The target is a peptidase C51 domain-containing protein from Streptosporangiales.

Target sequence: MTFAARTRVLTAALGLAAATAATVAFGGAAHADVAAEQARPSAEKLPQVSADRLLKVAEEQVGTKENAAGGGTKFHSWYMGSPRAKETVARDGGNVKAYTNAPWCEMFVSWVGEQVGLRPTVGWDAYTVTHAQWFKANKRWGVQAEPGAVVFFDWDGGSDLSGIDHVGFVKRDNGDGTITTIEGNTGNGKVEQRVRPKSQVTGYGYPQYTS

Starting minibinder sequence: DRERKVERAFRRLLRRFQRELAKSPRPDDPAEQRRIYARELRKLGRFINARAYIRLRALGEEMLR

Modelled complex:
Amino acid sequence: MTFAARTRVLTAALGLAAATAATVAFGGAAHADVAAEQARPSAEKLPQVSADRLLKVAEEQVGTKENAAGGGTKFHSWYMGSPRAKETVARDGGNVKAYTNAPWCEMFVSWVGEQVGLRPTVGWDAYTVTHAQWFKANKRWGVQAEPGAVVFFDWDGGSDLSGIDHVGFVKRDNGDGTITTIEGNTGNGKVEQRVRPKSQVTGYGYPQYTS
Amino acid sequence: DRERKVERAFRRLLRRFQRELAKSPRPDDPAEQRRIYARELRKLGRFINARAYIRLRALGEEMLR
């Protein structure tokens, strides 16, 4: 029983990679993107919040660290308790408990936006690609680093939104081909300030700030 | 593209899972298999997005139930 069970597990796992590729042709992803856009309250007025105010809230989180399992941050518990988590599992599969130890760079960005009352223009999502698509669909996407912009990274340096791996806030453009960022789930599972090459940036989303 | 990234992550996960399982004194114990898979998936978590993580976690739960 022992070798046959291991062999069947390995064979099933290999076959599923091909099935996973086939299911990524998302009619469902388009529905989820529409649902994400419908969650944006178009009639809601925005509070007067500067980029510096948002960045101060983000900076105050520096040093927040995940537990040994890769979860347990206040960003996880906040996101999992939100109505957004139900929407994103309906789109992506799984259940809300699957977020318990999930990568949390998006939950951090979403949490910061929520704290300052800018959810309608910062957005909220657990998945980087759909968050970037949401910025682009709302005509708030570009290639210029600005303080308070939401920066989207592809570690392979690609320009296609589907390749985005990671997200953070721009603190400043350093003027030397690098940016200073504030990111969750970096530096061994923490909120940290980083210096990142622009060559890894796919693009920027622009929340609506007063300054 | 996204599909190649998810496929690469999955192949790396399986390779690491197989290697670590071969070192286990109980390679046929389902609880041990699930523990090793969960550990190796967690190590990938910093390099993949949450959607890929959730998919690979669900796959492990199904394969190793």

Every structure and binding outcome described here comes from computational prediction, and none has been measured.

## Step 1: Y53L

Is the Y53L variant expected to bind less well than the starting design? Yes, weaker binding is predicted. Y53, in the binder's third helix, lies against target residues N101, A102 and P103. With leucine there, the binder cannot be placed reliably on the target, suggesting that this loop needs the broad, flat ring. The starting design remains the template, the best design so far and the one that receives the next mutation.

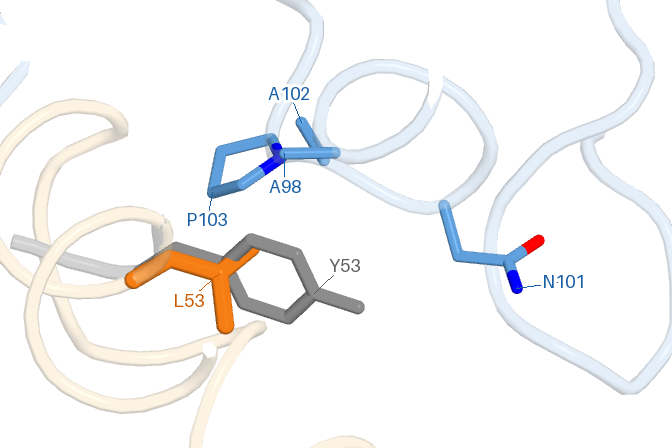
Y53L near target A98, N101, A102 and P103, with the old side chain gray, the new one orange and target residues blue. Throughout, dashed lines are the polar contacts of just the one model drawn; only those that persist from model to model count as bonds in the text.

## Step 2: L64Y

What is the predicted effect of L64Y on binding? Negative. L64, near the end of the binder's third helix, has no consistent contact with the target, yet the tyrosine variant has no dependable bound arrangement. The contacts do not explain this result, and leucine stays.

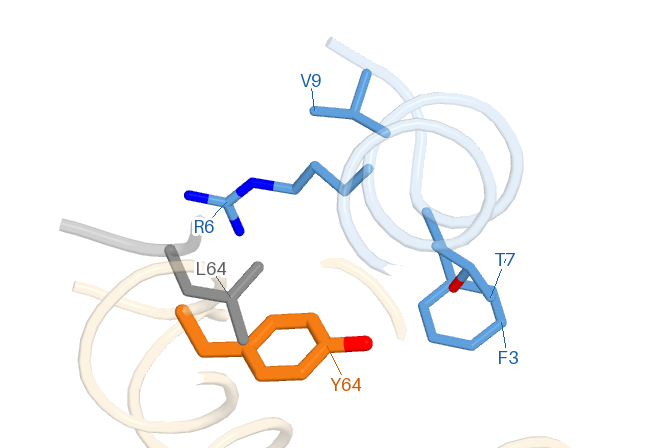
L64Y with target F3, R6, T7 and V9.

## Step 3: R2P/R51A

Does R2P/R51A make the binder stickier to the target? No, it is predicted to be less sticky. In the binder's first helix, R2 touches target F26 and S162 and hydrogen-bonds to Y127. In its third, R51 rests against target F26, D92 and Y127, forming a salt bridge with D92. With both arginines gone, the binder's placement is uncertain. This step alone cannot tell which mutation is responsible, and the pair is dropped.

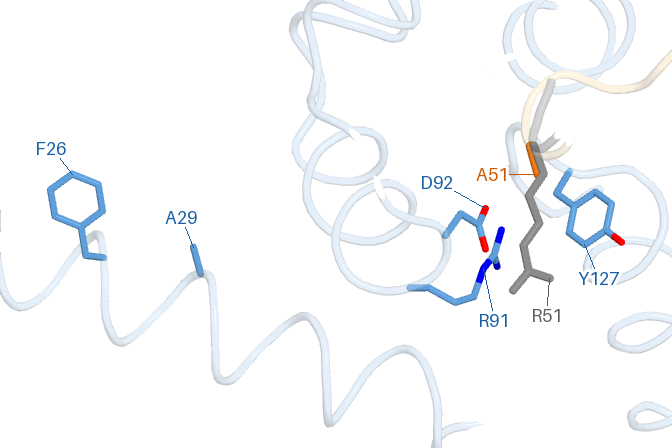
R51A with target F26, R91, D92 and Y127.

## Step 4: R2E/Y53R

Would the R2E/Y53R variant be expected to bind less well than the template? Yes, weaker binding is expected. One mutation reverses the charge beside target F26, Y127 and S162, while the other replaces the ring on the target's N101 to P103 loop with a flexible, charged chain. Either could be why no convincing complex forms in the prediction. The template is unchanged.

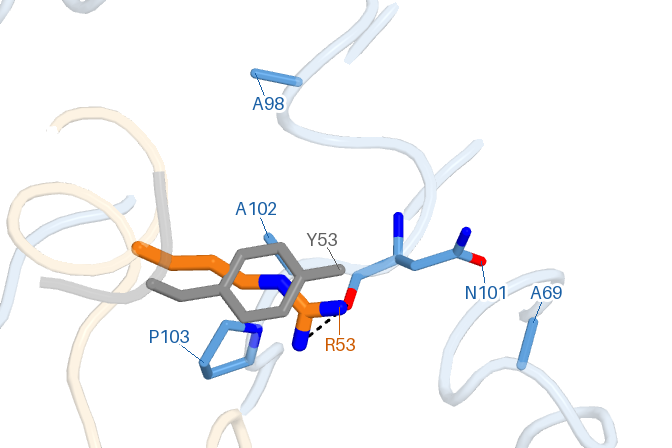
Y53R with target A69, A98, N101, A102 and P103.

## Step 5: I54T

What is the modelled effect of I54T on binding? Negative. I54, in the binder's third helix, makes nonpolar contact with target A98 and Y99. Threonine is smaller and more polar, so it probably covers this patch poorly, although the variant's position is too uncertain to confirm that. The template keeps isoleucine.

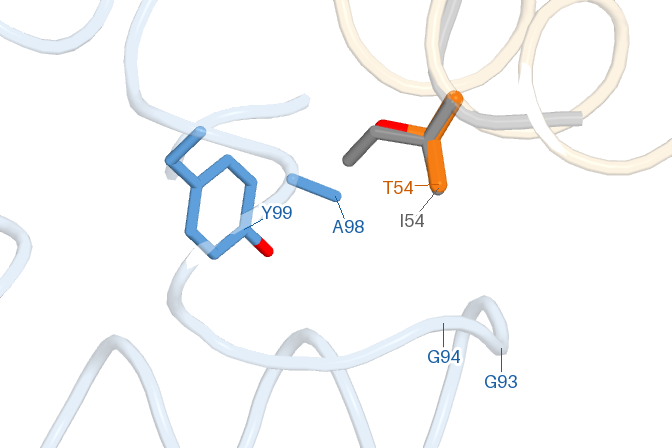
I54T in an overlay with target G93, G94, A98 and Y99.

## Step 6: N49I

Is N49I predicted to make the binder stickier? No, less sticky. N49 sits in the loop between the binder's second and third helices and leans on target Y127. The variant gives no trustworthy picture of the interface. Isoleucine branches close to the backbone and has no side-chain amide for hydrogen bonding, so it may suit this turn badly. Asparagine is retained.

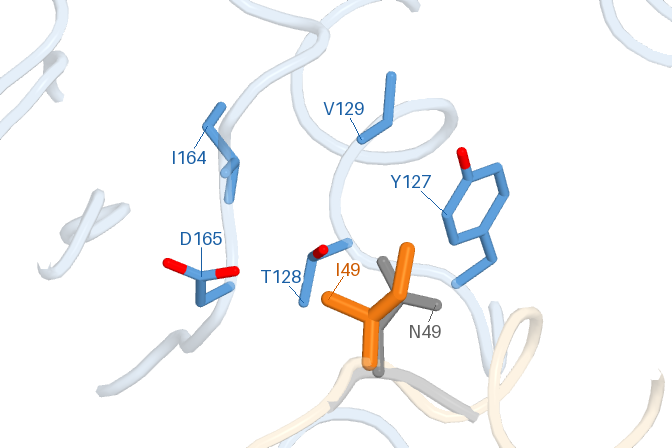
N49I in an overlay with target Y127, T128, V129, I164 and D165.

## Step 7: E3L/A50F

Is the E3L/A50F variant predicted to bind less well than the template? Yes, weaker binding is expected. E3, in the binder's first helix, has no regular partner on the target, while A50, in its third, touches target A126. A phenyl ring may be too bulky there, but the two mutations come together and the variant has no well-defined placement, so the cause stays open. Neither is kept.

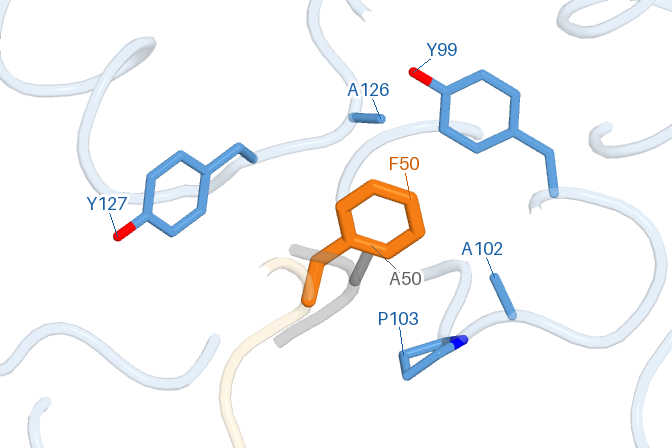
A50F with target Y99, A102, P103, A126 and Y127.

## Step 8: K5R

What is the computed effect of K5R on binding? Negative. K5, in the binder's first helix, forms salt bridges with target D154, D156 and D165, and both touches G163 and hydrogen-bonds to its backbone. Arginine preserves the charge, yet the binder no longer settles clearly on the target. Lysine's compact ammonium group probably fits this acidic cluster better than a wide, flat guanidinium. Lysine stays.

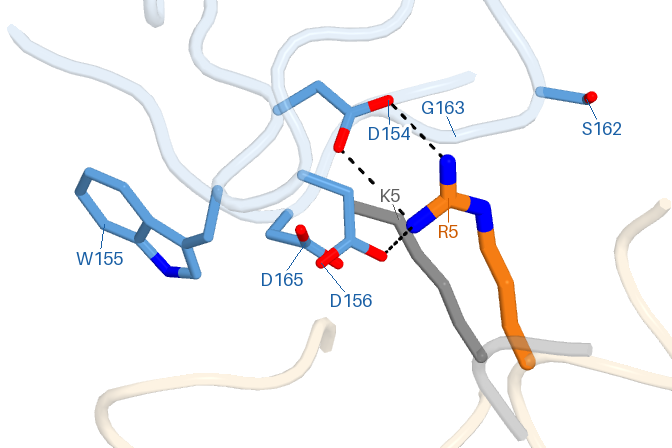
K5R with target D154, D156, G163 and D165.

## Step 9: V6S/D28F

Does V6S/D28F make the binder stickier in the prediction? No, less sticky. V6, in the binder's first helix, makes no lasting target contact, and its loop residue D28 only grazes target F3 and R6. The variant's binding mode is unresolved, and such sparse contacts offer no explanation. Both mutations are set aside.

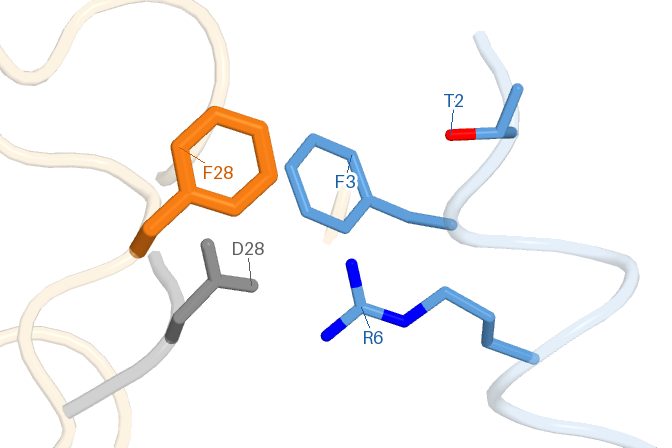
D28F with target T2, F3 and R6.

## Step 10: R2P

Is the variant with R2P alone expected to bind less well than the template? No, far better binding is predicted. Proline keeps the contact with target S162 and gives up those with F26 and Y127. The binder shifts, and R46 in its second helix gains a hydrogen bond to the backbone of target G187. Proline is often comfortable at the start of a helix, and removing the long arginine may allow better seating.

This variant becomes the template. It also points to R51A as the harmful mutation in step 3, plausibly through loss of the salt bridge to target D92.

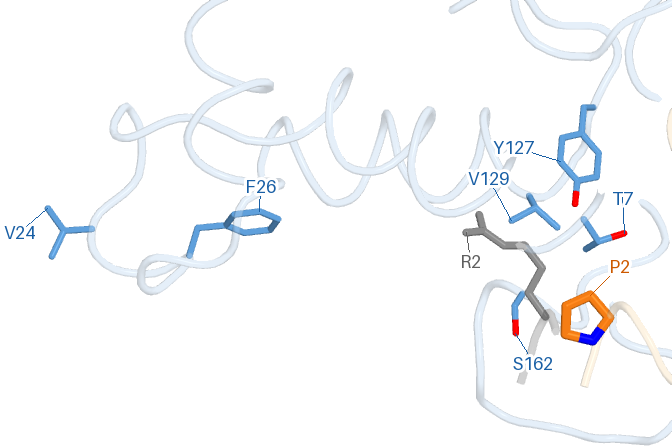
R2P with target F26, Y127, V129 and S162.

## Step 11: L56F

How is L56F predicted to affect binding? Negatively, and by a wide margin. Neither side chain at this position in the binder's third helix holds a contact with the target. The binder moves, however: its K5 no longer rests against target G163, and its R46 loses the hydrogen bond to target G187. The larger ring may act indirectly by disturbing how the binder's helices fit together. The R2P template stands.

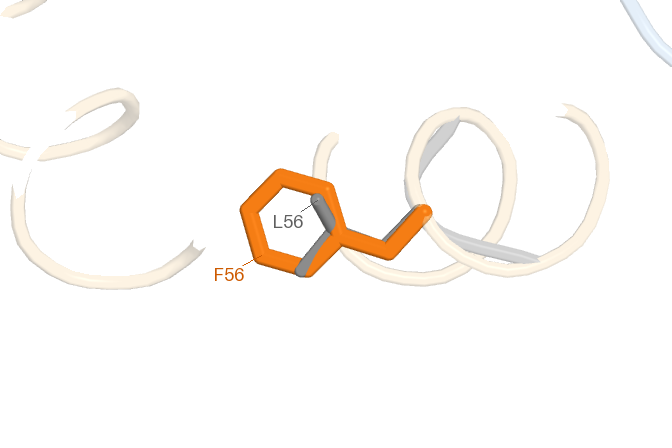
L56F in an overlay, with no target residue near enough to be drawn.

## Step 12: F10N

Is the binder expected to be stickier with F10N? No, less sticky. Position 10, in the binder's first helix, has no stable target contact as either phenylalanine or asparagine, though the binder changes position. Direct contacts do not account for the loss, but asparagine is a poor helix former and may unsettle the fold. Phenylalanine stays.

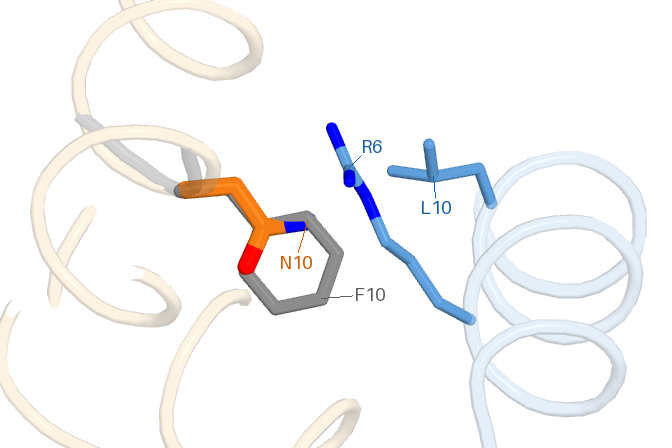
F10N in an overlay with target R6 and L10.

## Step 13: Y53L

With P2 in the binder, is the Y53L variant expected to bind less well than the template? Yes, far weaker binding is predicted. The template's Y53 still lies on target N101, A102 and P103, and leucine again leaves the complex ill defined. Seeing this in two backgrounds supports the inference that a smaller aliphatic side chain cannot stand in for the ring. Tyrosine is kept.

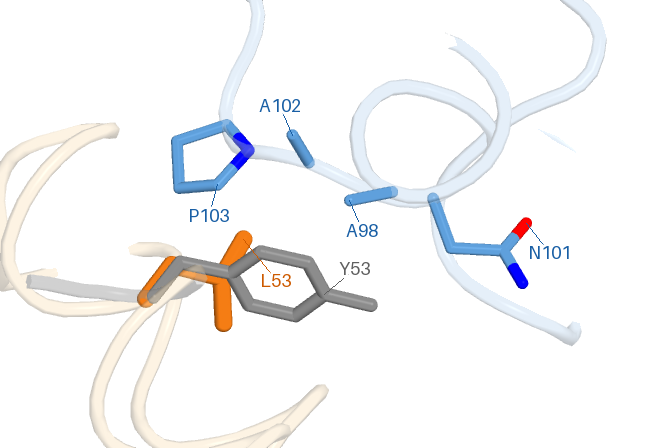
Y53L in an overlay with target A98, N101, A102 and P103.

## Step 14: A50I

What is the predicted effect of A50I on binding? Positive, and strongly so. The binder's A50 only brushes target P103 and A126, whereas isoleucine nestles against Y99, A126 and Y127. It probably fills nonpolar space that a methyl group leaves empty.

Elsewhere, binder F10 and L14 gain contacts with target T11 and T7, respectively, and the backbone of binder M63 hydrogen-bonds to target R6. In exchange, binder Y53 loses target N101, and binder I54 loses target A98 and Y99. A50I joins R2P in the template.

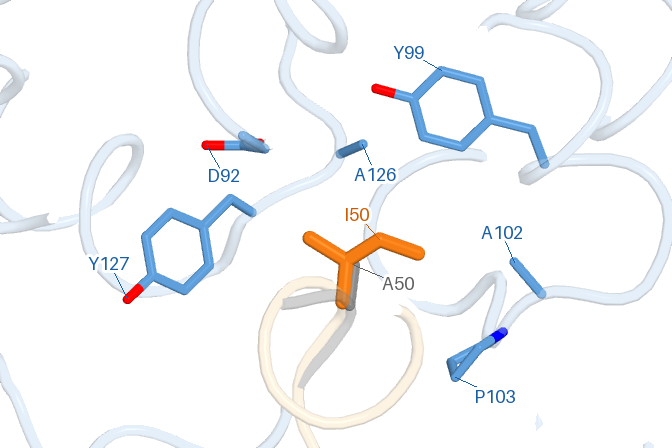
A50I in an overlay with target Y99, P103, A126 and Y127.

## Step 15: R46K/N49F

Does R46K/N49F make the binder stickier? No, it is modelled as less sticky. The binder's R46 now only skims the target around W155 and G187, and lysine instead forms a salt bridge with target E66. Binder F49 still meets target Y127 but lacks asparagine's hydrogen bond to the backbone of target I164.

Binder I50 gains target A102, but binder K5 stops pressing on target D156, and binder R51 loses its salt bridge with target D92 along with its closeness to the like-charged R91. The lost polar bonds may outweigh the gains, though neither mutation can be blamed individually. Neither is carried forward.

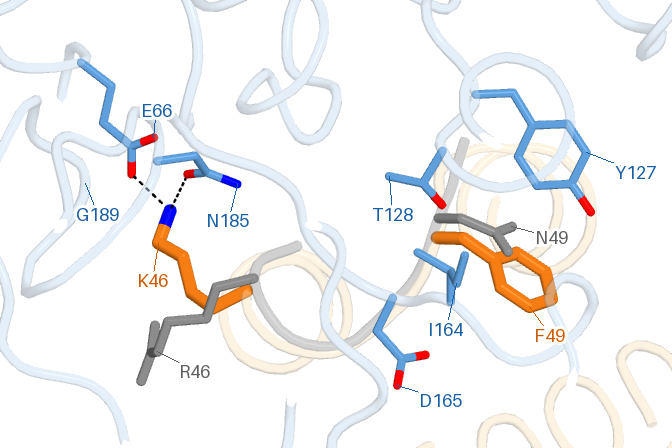
R46K/N49F with target E66, Y127, I164, D165 and N185.

## Step 16: R42V/I54F

Is the R42V/I54F variant predicted to bind less well than the template? No, better binding is expected. In the binder's second helix, V42 keeps arginine's contacts with target A69 and G70 but no longer touches A68 or hydrogen-bonds to its backbone. In the binder's third helix, I54 reaches only target G93, whereas phenylalanine spreads across D92, G93, A98 and Y99.

The binder shifts, so that its F10 leaves target T11 and L14, and its own L14 leaves target T7. The ring's wider coverage is a plausible benefit, but the gain belongs to the pair, and both mutations are kept.

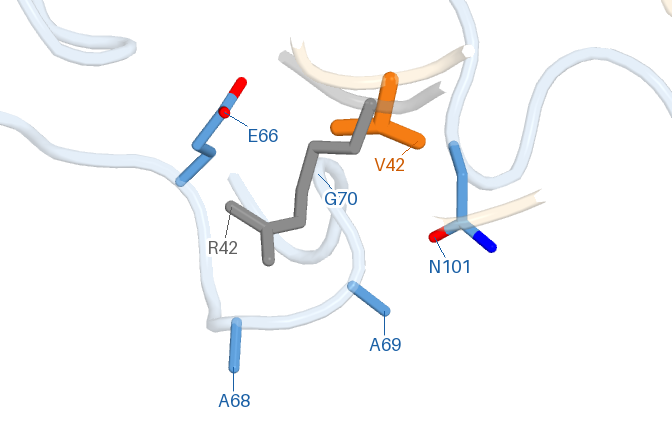
R42V with target E66, A68, A69, G70 and N101.

## What this target wants from a binder

The best design overall is R2P/R42V/A50I/I54F, which is predicted to bind far better than the start and has a confidently modelled interface.

Its sequence: DPERKVERAFRRLLRRFQRELAKSPRPDDPAEQRRIYARELVKLGRFINIRAYFRLRALGEEMLR

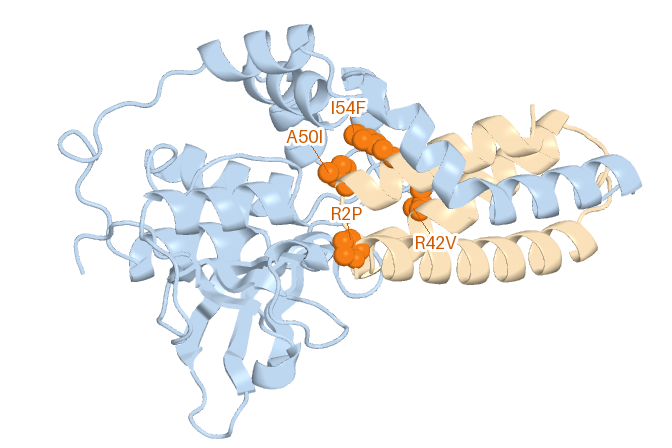
The whole final complex, with the target pale blue, the binder pale orange and side chains that differ from the start as orange spheres.

The predictions favor well-fitted polar anchors. These are lysine at binder position 5 for target D154, D156 and D165, with binder R8 also pairing with D156, and arginine at position 51 for target D92. They also favor asparagine at binder position 49, bonded to the backbone of target I164, while binder R46 bonds to target W155 and G187.

Around these anchors, they favor nonpolar surface on the binder's third helix: isoleucine at 50 against target Y99, A126 and Y127, and tyrosine at 53 against target A102 and P103. Binder F54 and V42 are favored as a pair, as is proline on its own at position 2, beside target S162.

The predictions argue against arginine at binder position 5, isoleucine at 49, alanine at 51, leucine at 53 and threonine at 54. They also disfavor F10N, L56F and L64Y, so a binder position without a consistent target contact is not necessarily free to change.